Scientist: How does a small protein grip a site that combines an exposed strand edge, greasy side chains and scattered charges? The target is a PqqD family protein from Sphingomonadales, and the binder is an 81-residue minibinder.

Target sequence: MKTGDPRAIYRRCEDLVVCDLDGGSALLDLNTSTYFKLNGTASFIWEKLGDRPMSADMLAEELIQVYDVDKAVCLPDIQNVLAELATAKLVTTVHP

Starting binder sequence: SNPILKKKLANYPPKILKKLKKNLKKARPLAKIFLKLRRKAAAIEAEEEEEEEELEEVEEQMEEVQEPLSEIVKEIDKLVN

Computed backbone of the complex, before any changes:
Amino acid sequence: MKTGDPRAIYRRCEDLVVCDLDGGSALLDLNTSTYFKLNGTASFIWEKLGDRPMSADMLAEELIQVYDVDKAVCLPDIQNVLAELATAKLVTTVHP
Amino acid sequence: SNPILKKKLANYPPKILKKLKKNLKKARPLAKIFLKLRRKAAAIEAEEEEEEEELEEVEEQMEEVQEPLSEIVKEIDKLVN
Repeated sequence: MKTGDPRAIYRRCEDLVVCDLDGGSALLDLNTSTYFKLNGTASFIWEKLGDRPMSADMLAEELIQVYDVDKAVCLPDIQNVLAELATAKLVTTVHP
Repeated sequence: SNPILKKKLANYPPKILKKLKKNLKKARPLAKIFLKLRRKAAAIEAEEEEEEEELEEVEEQMEEVQEPLSEIVKEIDKLVN
């Protein structure tokens, strides 16, 4: 699955302890003894994926409802953050 | 910018690592209970007719476990940041 496909659907990893901290999200993966702290866009994406699996395109639509930015501007940033979340194994793609 | 800060807790000096291991040891049984409760809540919500009283009880139990888990996560945050 290629990173950067705005229609690829991602789901959030559920086997983590989550805590709201300093306006972002702190995550603890007890299986790997790894601590994560998410800021800004990553925290936004993480929170929205808690509601349902979403694509970068869907997340961009959510972001422009809250912030005064164009979808064309925020979509690449969202795609980059999703790729980083996937590399950290915090999200996975959902195959059709 | 780096939107994801990642820290492997095993990679800390002995004095810090001892404190981190103590916190992880406390967190593991609570997290196990929390995850079981979350699966139970999801199963209740998946039923066509939701059992409101049962779901409320499970969610209350989850909150009781989440509170001490959050305190442990905050302690870990202080140790690594």

Colleague: In the model, a short binder strand pairs with the target's backbone, while two binder helices lie against the target's sheet and loops. The structures are computed rather than measured, as is every verdict on whether binding rises, falls or holds steady.

Scientist: How is binding affected by I4→T in the binder's strand?

Colleague: Very negatively, by prediction. I4 rests against the target's L38 and the helix residues E84 and L85, whereas threonine reaches only L38. A smaller, more polar side chain probably leaves this largely greasy spot underfilled. The starting design remains the running best.

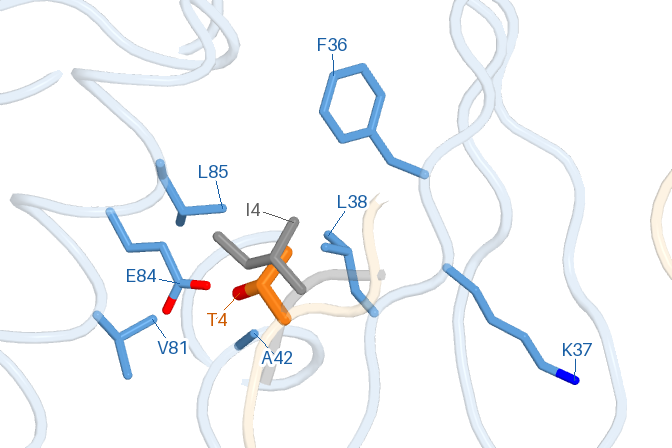
I4→T near target L38, E84 and L85, with the old side chain gray, the new one orange and target residues blue. Here and below, any dashes link polar atoms that lie close in one sampled model; the description keeps to bonds found in a majority of the models.

Scientist: How does L5→K, next along the strand, look?

Colleague: Promising: predicted binding improves, and this becomes the running best. Lysine keeps the backbone hydrogen bond to target K37 but gives up leucine's packing against it. Elsewhere, binder R38 gains a hydrogen bond to the backbone of target L16. Why a lysine beside another lysine should help is unclear.

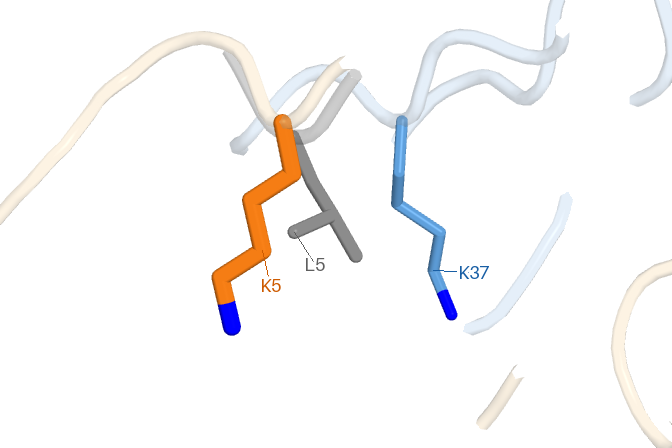
L5→K beside target K37.

Scientist: Is the I4→Y design predicted to bind more weakly than the running best, or more strongly?

Colleague: Probably neither; the predictions are roughly equal, so I4 stays. Tyrosine keeps target L38 and E84, loses L85, and reaches F36 and A88. The spot seems to have room for a ring, though binder R38 loses its salt bridge to target E14.

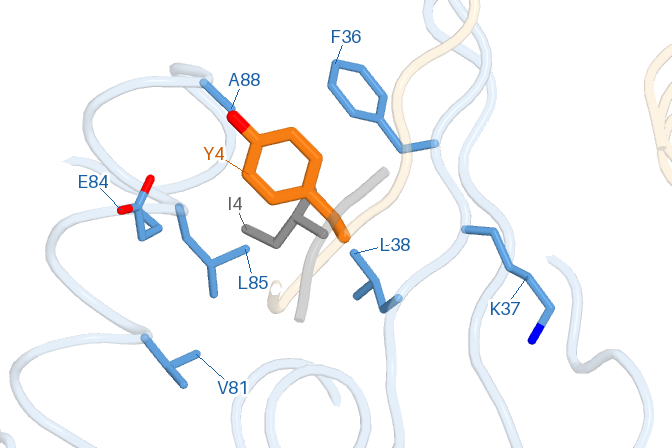
I4→Y among target F36, L38, E84, L85 and A88.

Scientist: Is it true that N2→P is expected to make a poorer binder?

Colleague: No, computed binding is comparable, and N2 stays. In this loop near the binder's tip, both residues merely graze target N39, so there is little to disturb.

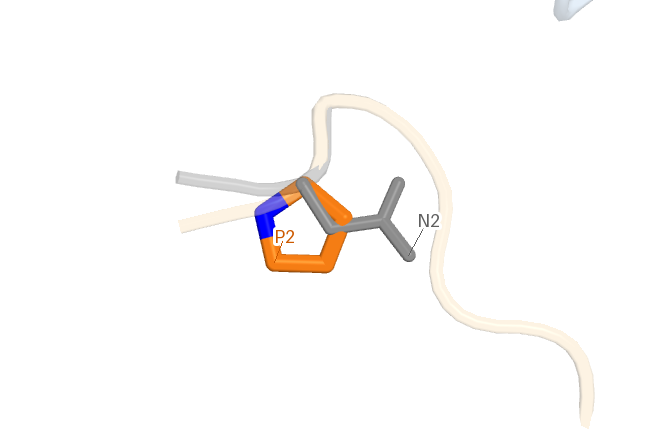
N2→P, with no target residue close enough to be drawn.

Scientist: Does K7→E loosen the binder's predicted hold?

Colleague: Yes, the modelled hold is reduced, so it is dropped. This strand position keeps its backbone hydrogen bond to target Y35, and glutamate even adds packing there. The contacts don't explain the loss, though a negative charge may be unwelcome here.

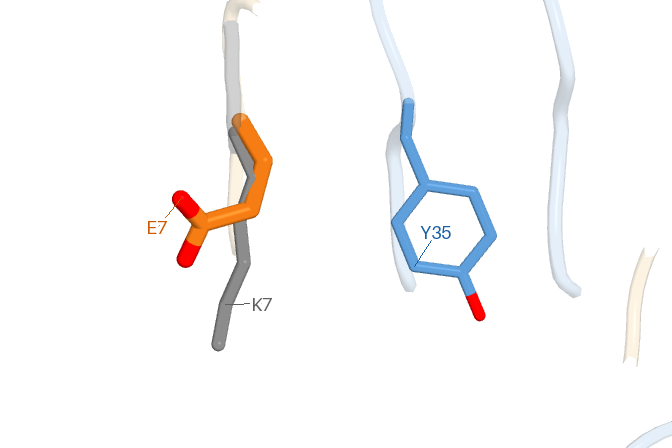
K7→E beside target Y35.

Scientist: What does I4→F do to binding?

Colleague: Very little, by prediction. Phenylalanine retains isoleucine's contacts with target L38, E84 and L85 and adds F36 and A88. As with tyrosine, covering more surface brings no evident advantage, and I4 remains.

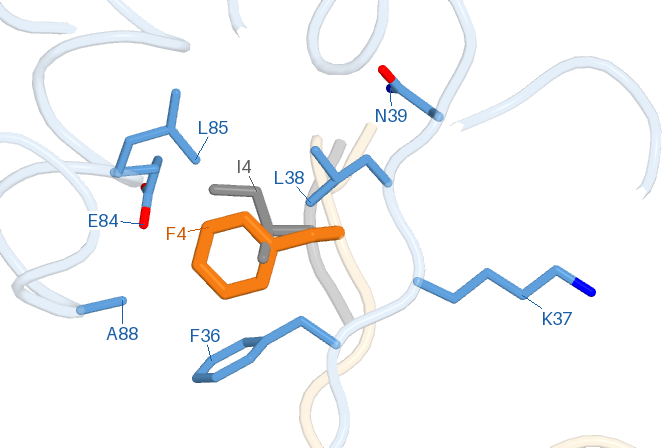
I4→F among target F36, L38, E84, L85 and A88.

Scientist: What is the outlook for L9→E?

Colleague: Very poor; predicted binding deteriorates sharply, and L9 is kept. Just beyond the binder's strand, leucine makes a backbone hydrogen bond to target S33 and leans on S33 and Y35. With glutamate, the binder cannot be placed reliably. Burying a charge there is plausibly too costly.

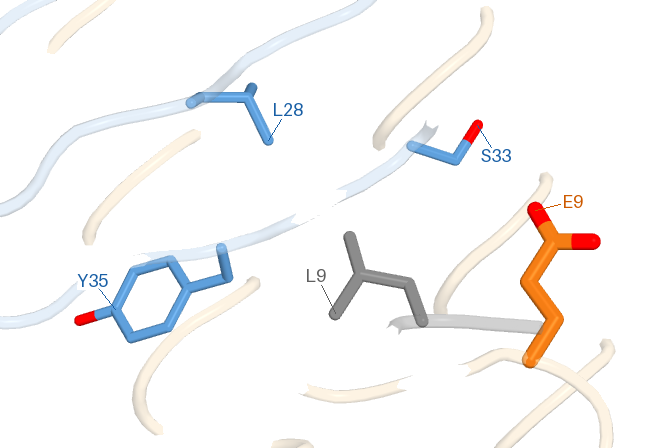
L9→E laid onto the earlier design's pose, near target L28, S33 and Y35.

Scientist: Is computed binding weaker or stronger with L24→F, in the binder's first helix?

Colleague: Much weaker, the prediction says, so leucine stays. L24 touches target L28, and phenylalanine adds S33, but binder L9 loses its contact with target Y35. I infer that the larger ring crowds its neighbour and upsets the existing fit.

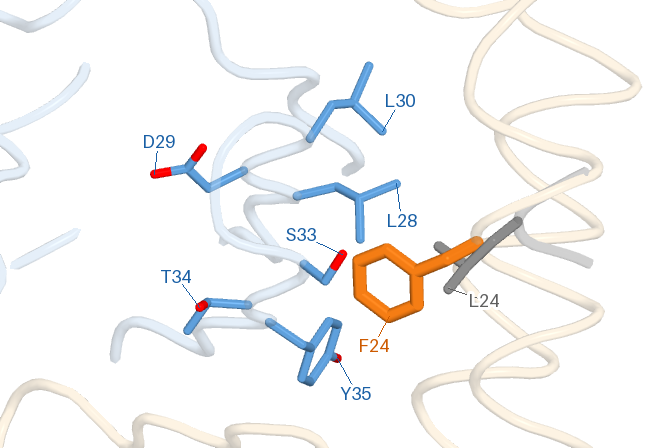
L24→F near target L28, S33 and Y35.

Scientist: Is the K8→E design predicted to bind more poorly than the running best?

Colleague: No, binding is expected to be similar, and K8 remains. This strand lysine only skims target T32, S33 and T34, and glutamate skims the last two. So peripheral a side chain can apparently take either charge.

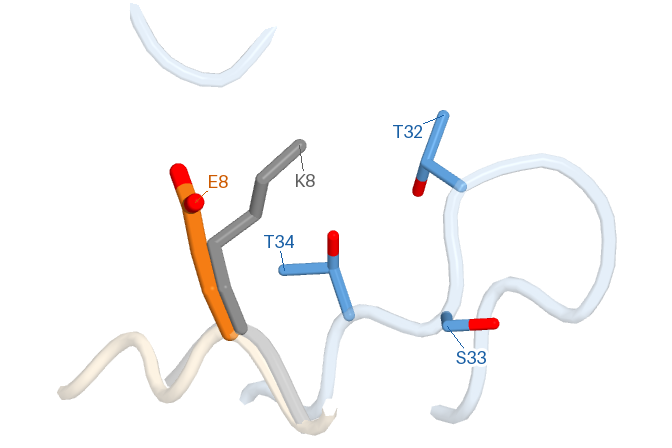
K8→E near target T32, S33 and T34.

Scientist: Does K5→Y reduce the modelled grip?

Colleague: Yes, the computed grip weakens, so K5 stays. Tyrosine preserves the backbone bond to target K37 and restores packing against it. Both leucine and tyrosine make that contact and trail lysine, which suggests hydrophobic bulk earns nothing here.

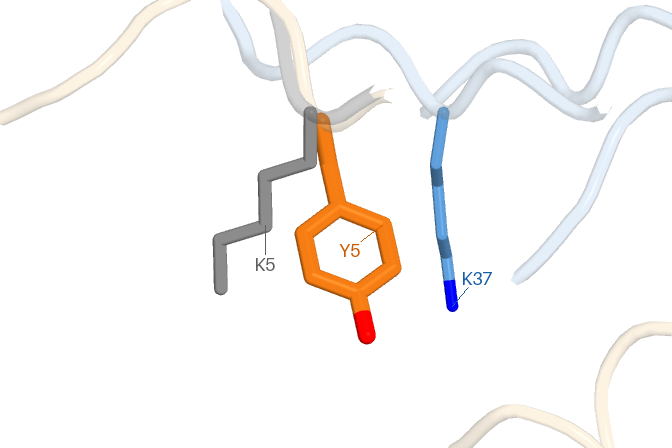
K5→Y beside target K37.

Scientist: How does binding respond to K7→S?

Colleague: Hardly at all in the prediction, and the running best stands. Serine keeps the backbone bond to target Y35 and also nestles against it. Since lysine's positive charge seems dispensable, glutamate's penalty more likely comes from its own negative charge.

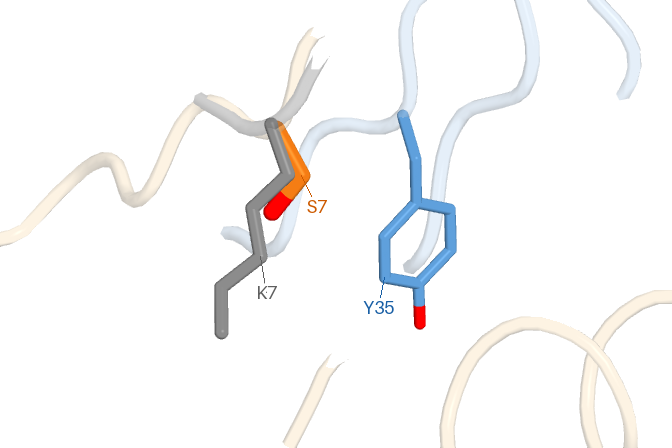
K7→S beside target Y35.

Scientist: How does P3→L/V73→I look?

Colleague: Unremarkable, with predicted binding about unchanged, so neither is kept. In the binder's opening loop, leucine retains the backbone bond to target N39 but loses proline's contacts with V81 and E84. In the second helix, isoleucine extends valine's contact with target C19 to V17 and L28. The two effects might cancel, or both might be negligible.

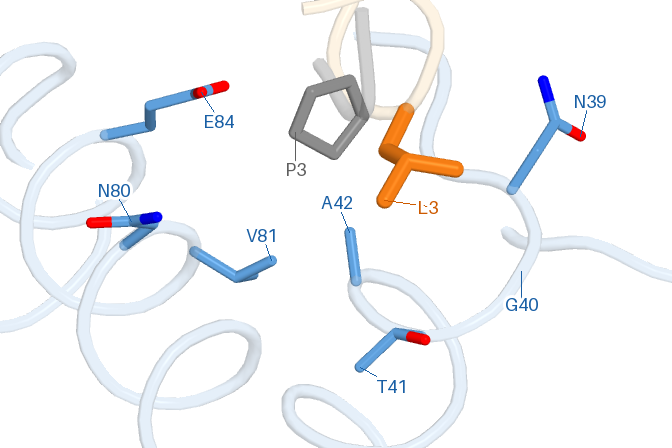
P3→L near target N39, V81 and E84.

Scientist: Is the A27→L design expected to bind more weakly or more strongly?

Colleague: More weakly, by prediction, and A27 stays. This first-helix alanine just brushes target L30. Leucine reaches target L28, but binder I76 loses its contact with that residue, and binder R38 loses its hydrogen bonds to the backbone of target E14 and L16. The added bulk may shift how the helices sit.

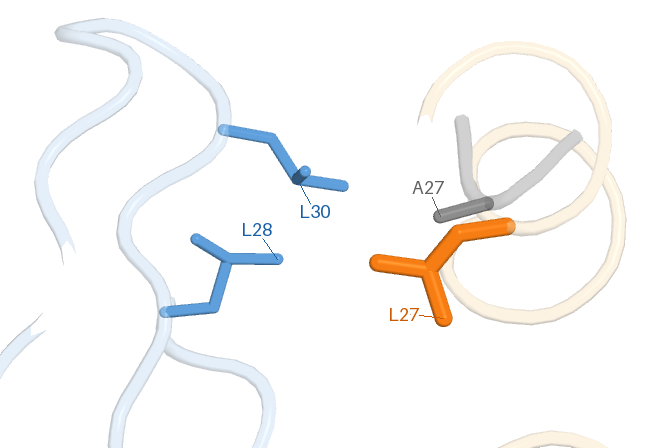
A27→L near target L28 and L30.

Scientist: Is computed binding any poorer with L69→K?

Colleague: Yes, far poorer by prediction, so it is set aside. L69, in the binder's second helix, lies against target V17, and the lysine design has no dependable bound arrangement. A charged group presumably cannot replace that greasy pairing.

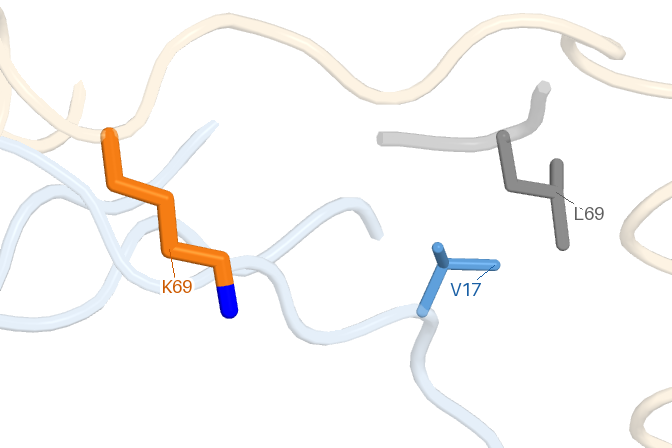
L69→K laid onto the earlier design's pose, beside target V17.

Scientist: Is P3→M/K7→Y expected to weaken the hold?

Colleague: No, the modelled hold becomes firmer, and both substitutions join the running best. Each position keeps its backbone bond. Methionine touches target T41 and V81, where proline touches V81 and E84. Tyrosine adds packing against target Y35 and K37, and binder I4 now also reaches target A42. The strand may be better seated, but neither substitution can be credited alone.

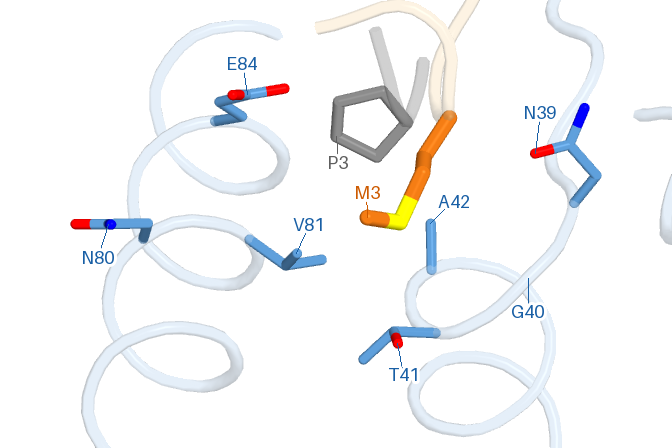
P3→M near target N39, T41, V81 and E84.

Scientist: How is binding affected by A31→N?

Colleague: Positively, by prediction, making this the running best. The first-helix alanine makes only glancing contact with target V17 and L30. Asparagine sits against both and hydrogen-bonds to target D15. Its short amide seems suited to a spot where greasy side chains meet an acidic one.

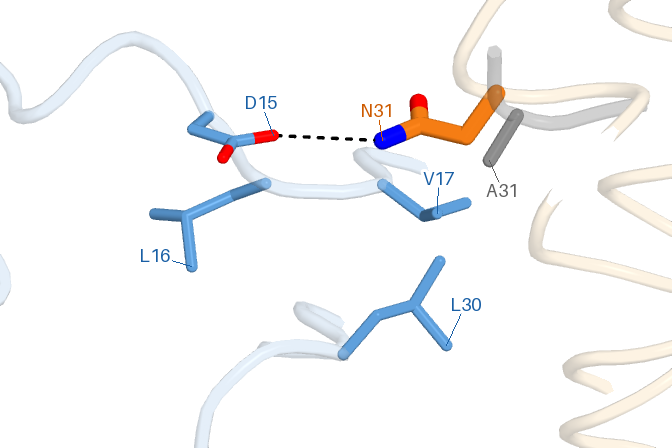
A31→N near target D15, V17 and L30.

Scientist: Which design is best overall?

Colleague: The one carrying P3→M/L5→K/K7→Y/A31→N. It is predicted to bind far better than the start, with a confidently modelled interface.

Final binder sequence: SNMIKKYKLANYPPKILKKLKKNLKKARPLNKIFLKLRRKAAAIEAEEEEEEEELEEVEEQMEEVQEPLSEIVKEIDKLVN

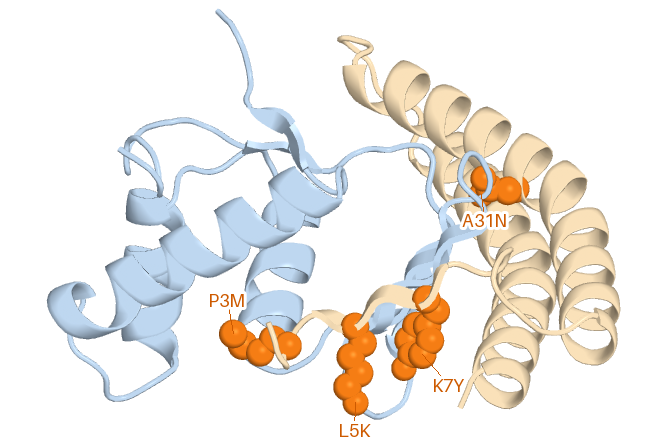
The whole final complex, with the target pale blue, the binder pale orange and side chains that differ from the start as orange spheres.

Scientist: So what does this target want from a binder?

Colleague: The predictions favor backbone pairing from binder positions 3, 5, 7 and 9 to target N39, K37, Y35 and S33, supported by well-fitted hydrophobic side chains. Binder position 4 needs isoleucine or an aromatic ring against target L38 and its neighbours. Leucine suits binder position 9 by target Y35, 24 by L28, and 69 by V17. Lysine is preferred at 5, asparagine at 31 facing target D15, and methionine at 3 together with tyrosine at 7.

The modelled interface also relies on binder D77 bonding to target Y35 and K37, with binder V73, I76 and V80 gathered around Y35, though no design tests these individually. Binder positions 2 and 8 look tolerant. The predictions argue against threonine at 4, tyrosine at 5, glutamate at 7, a charge at 9 or 69, and extra bulk at 24 or 27, even when the new side chain touches more of the target.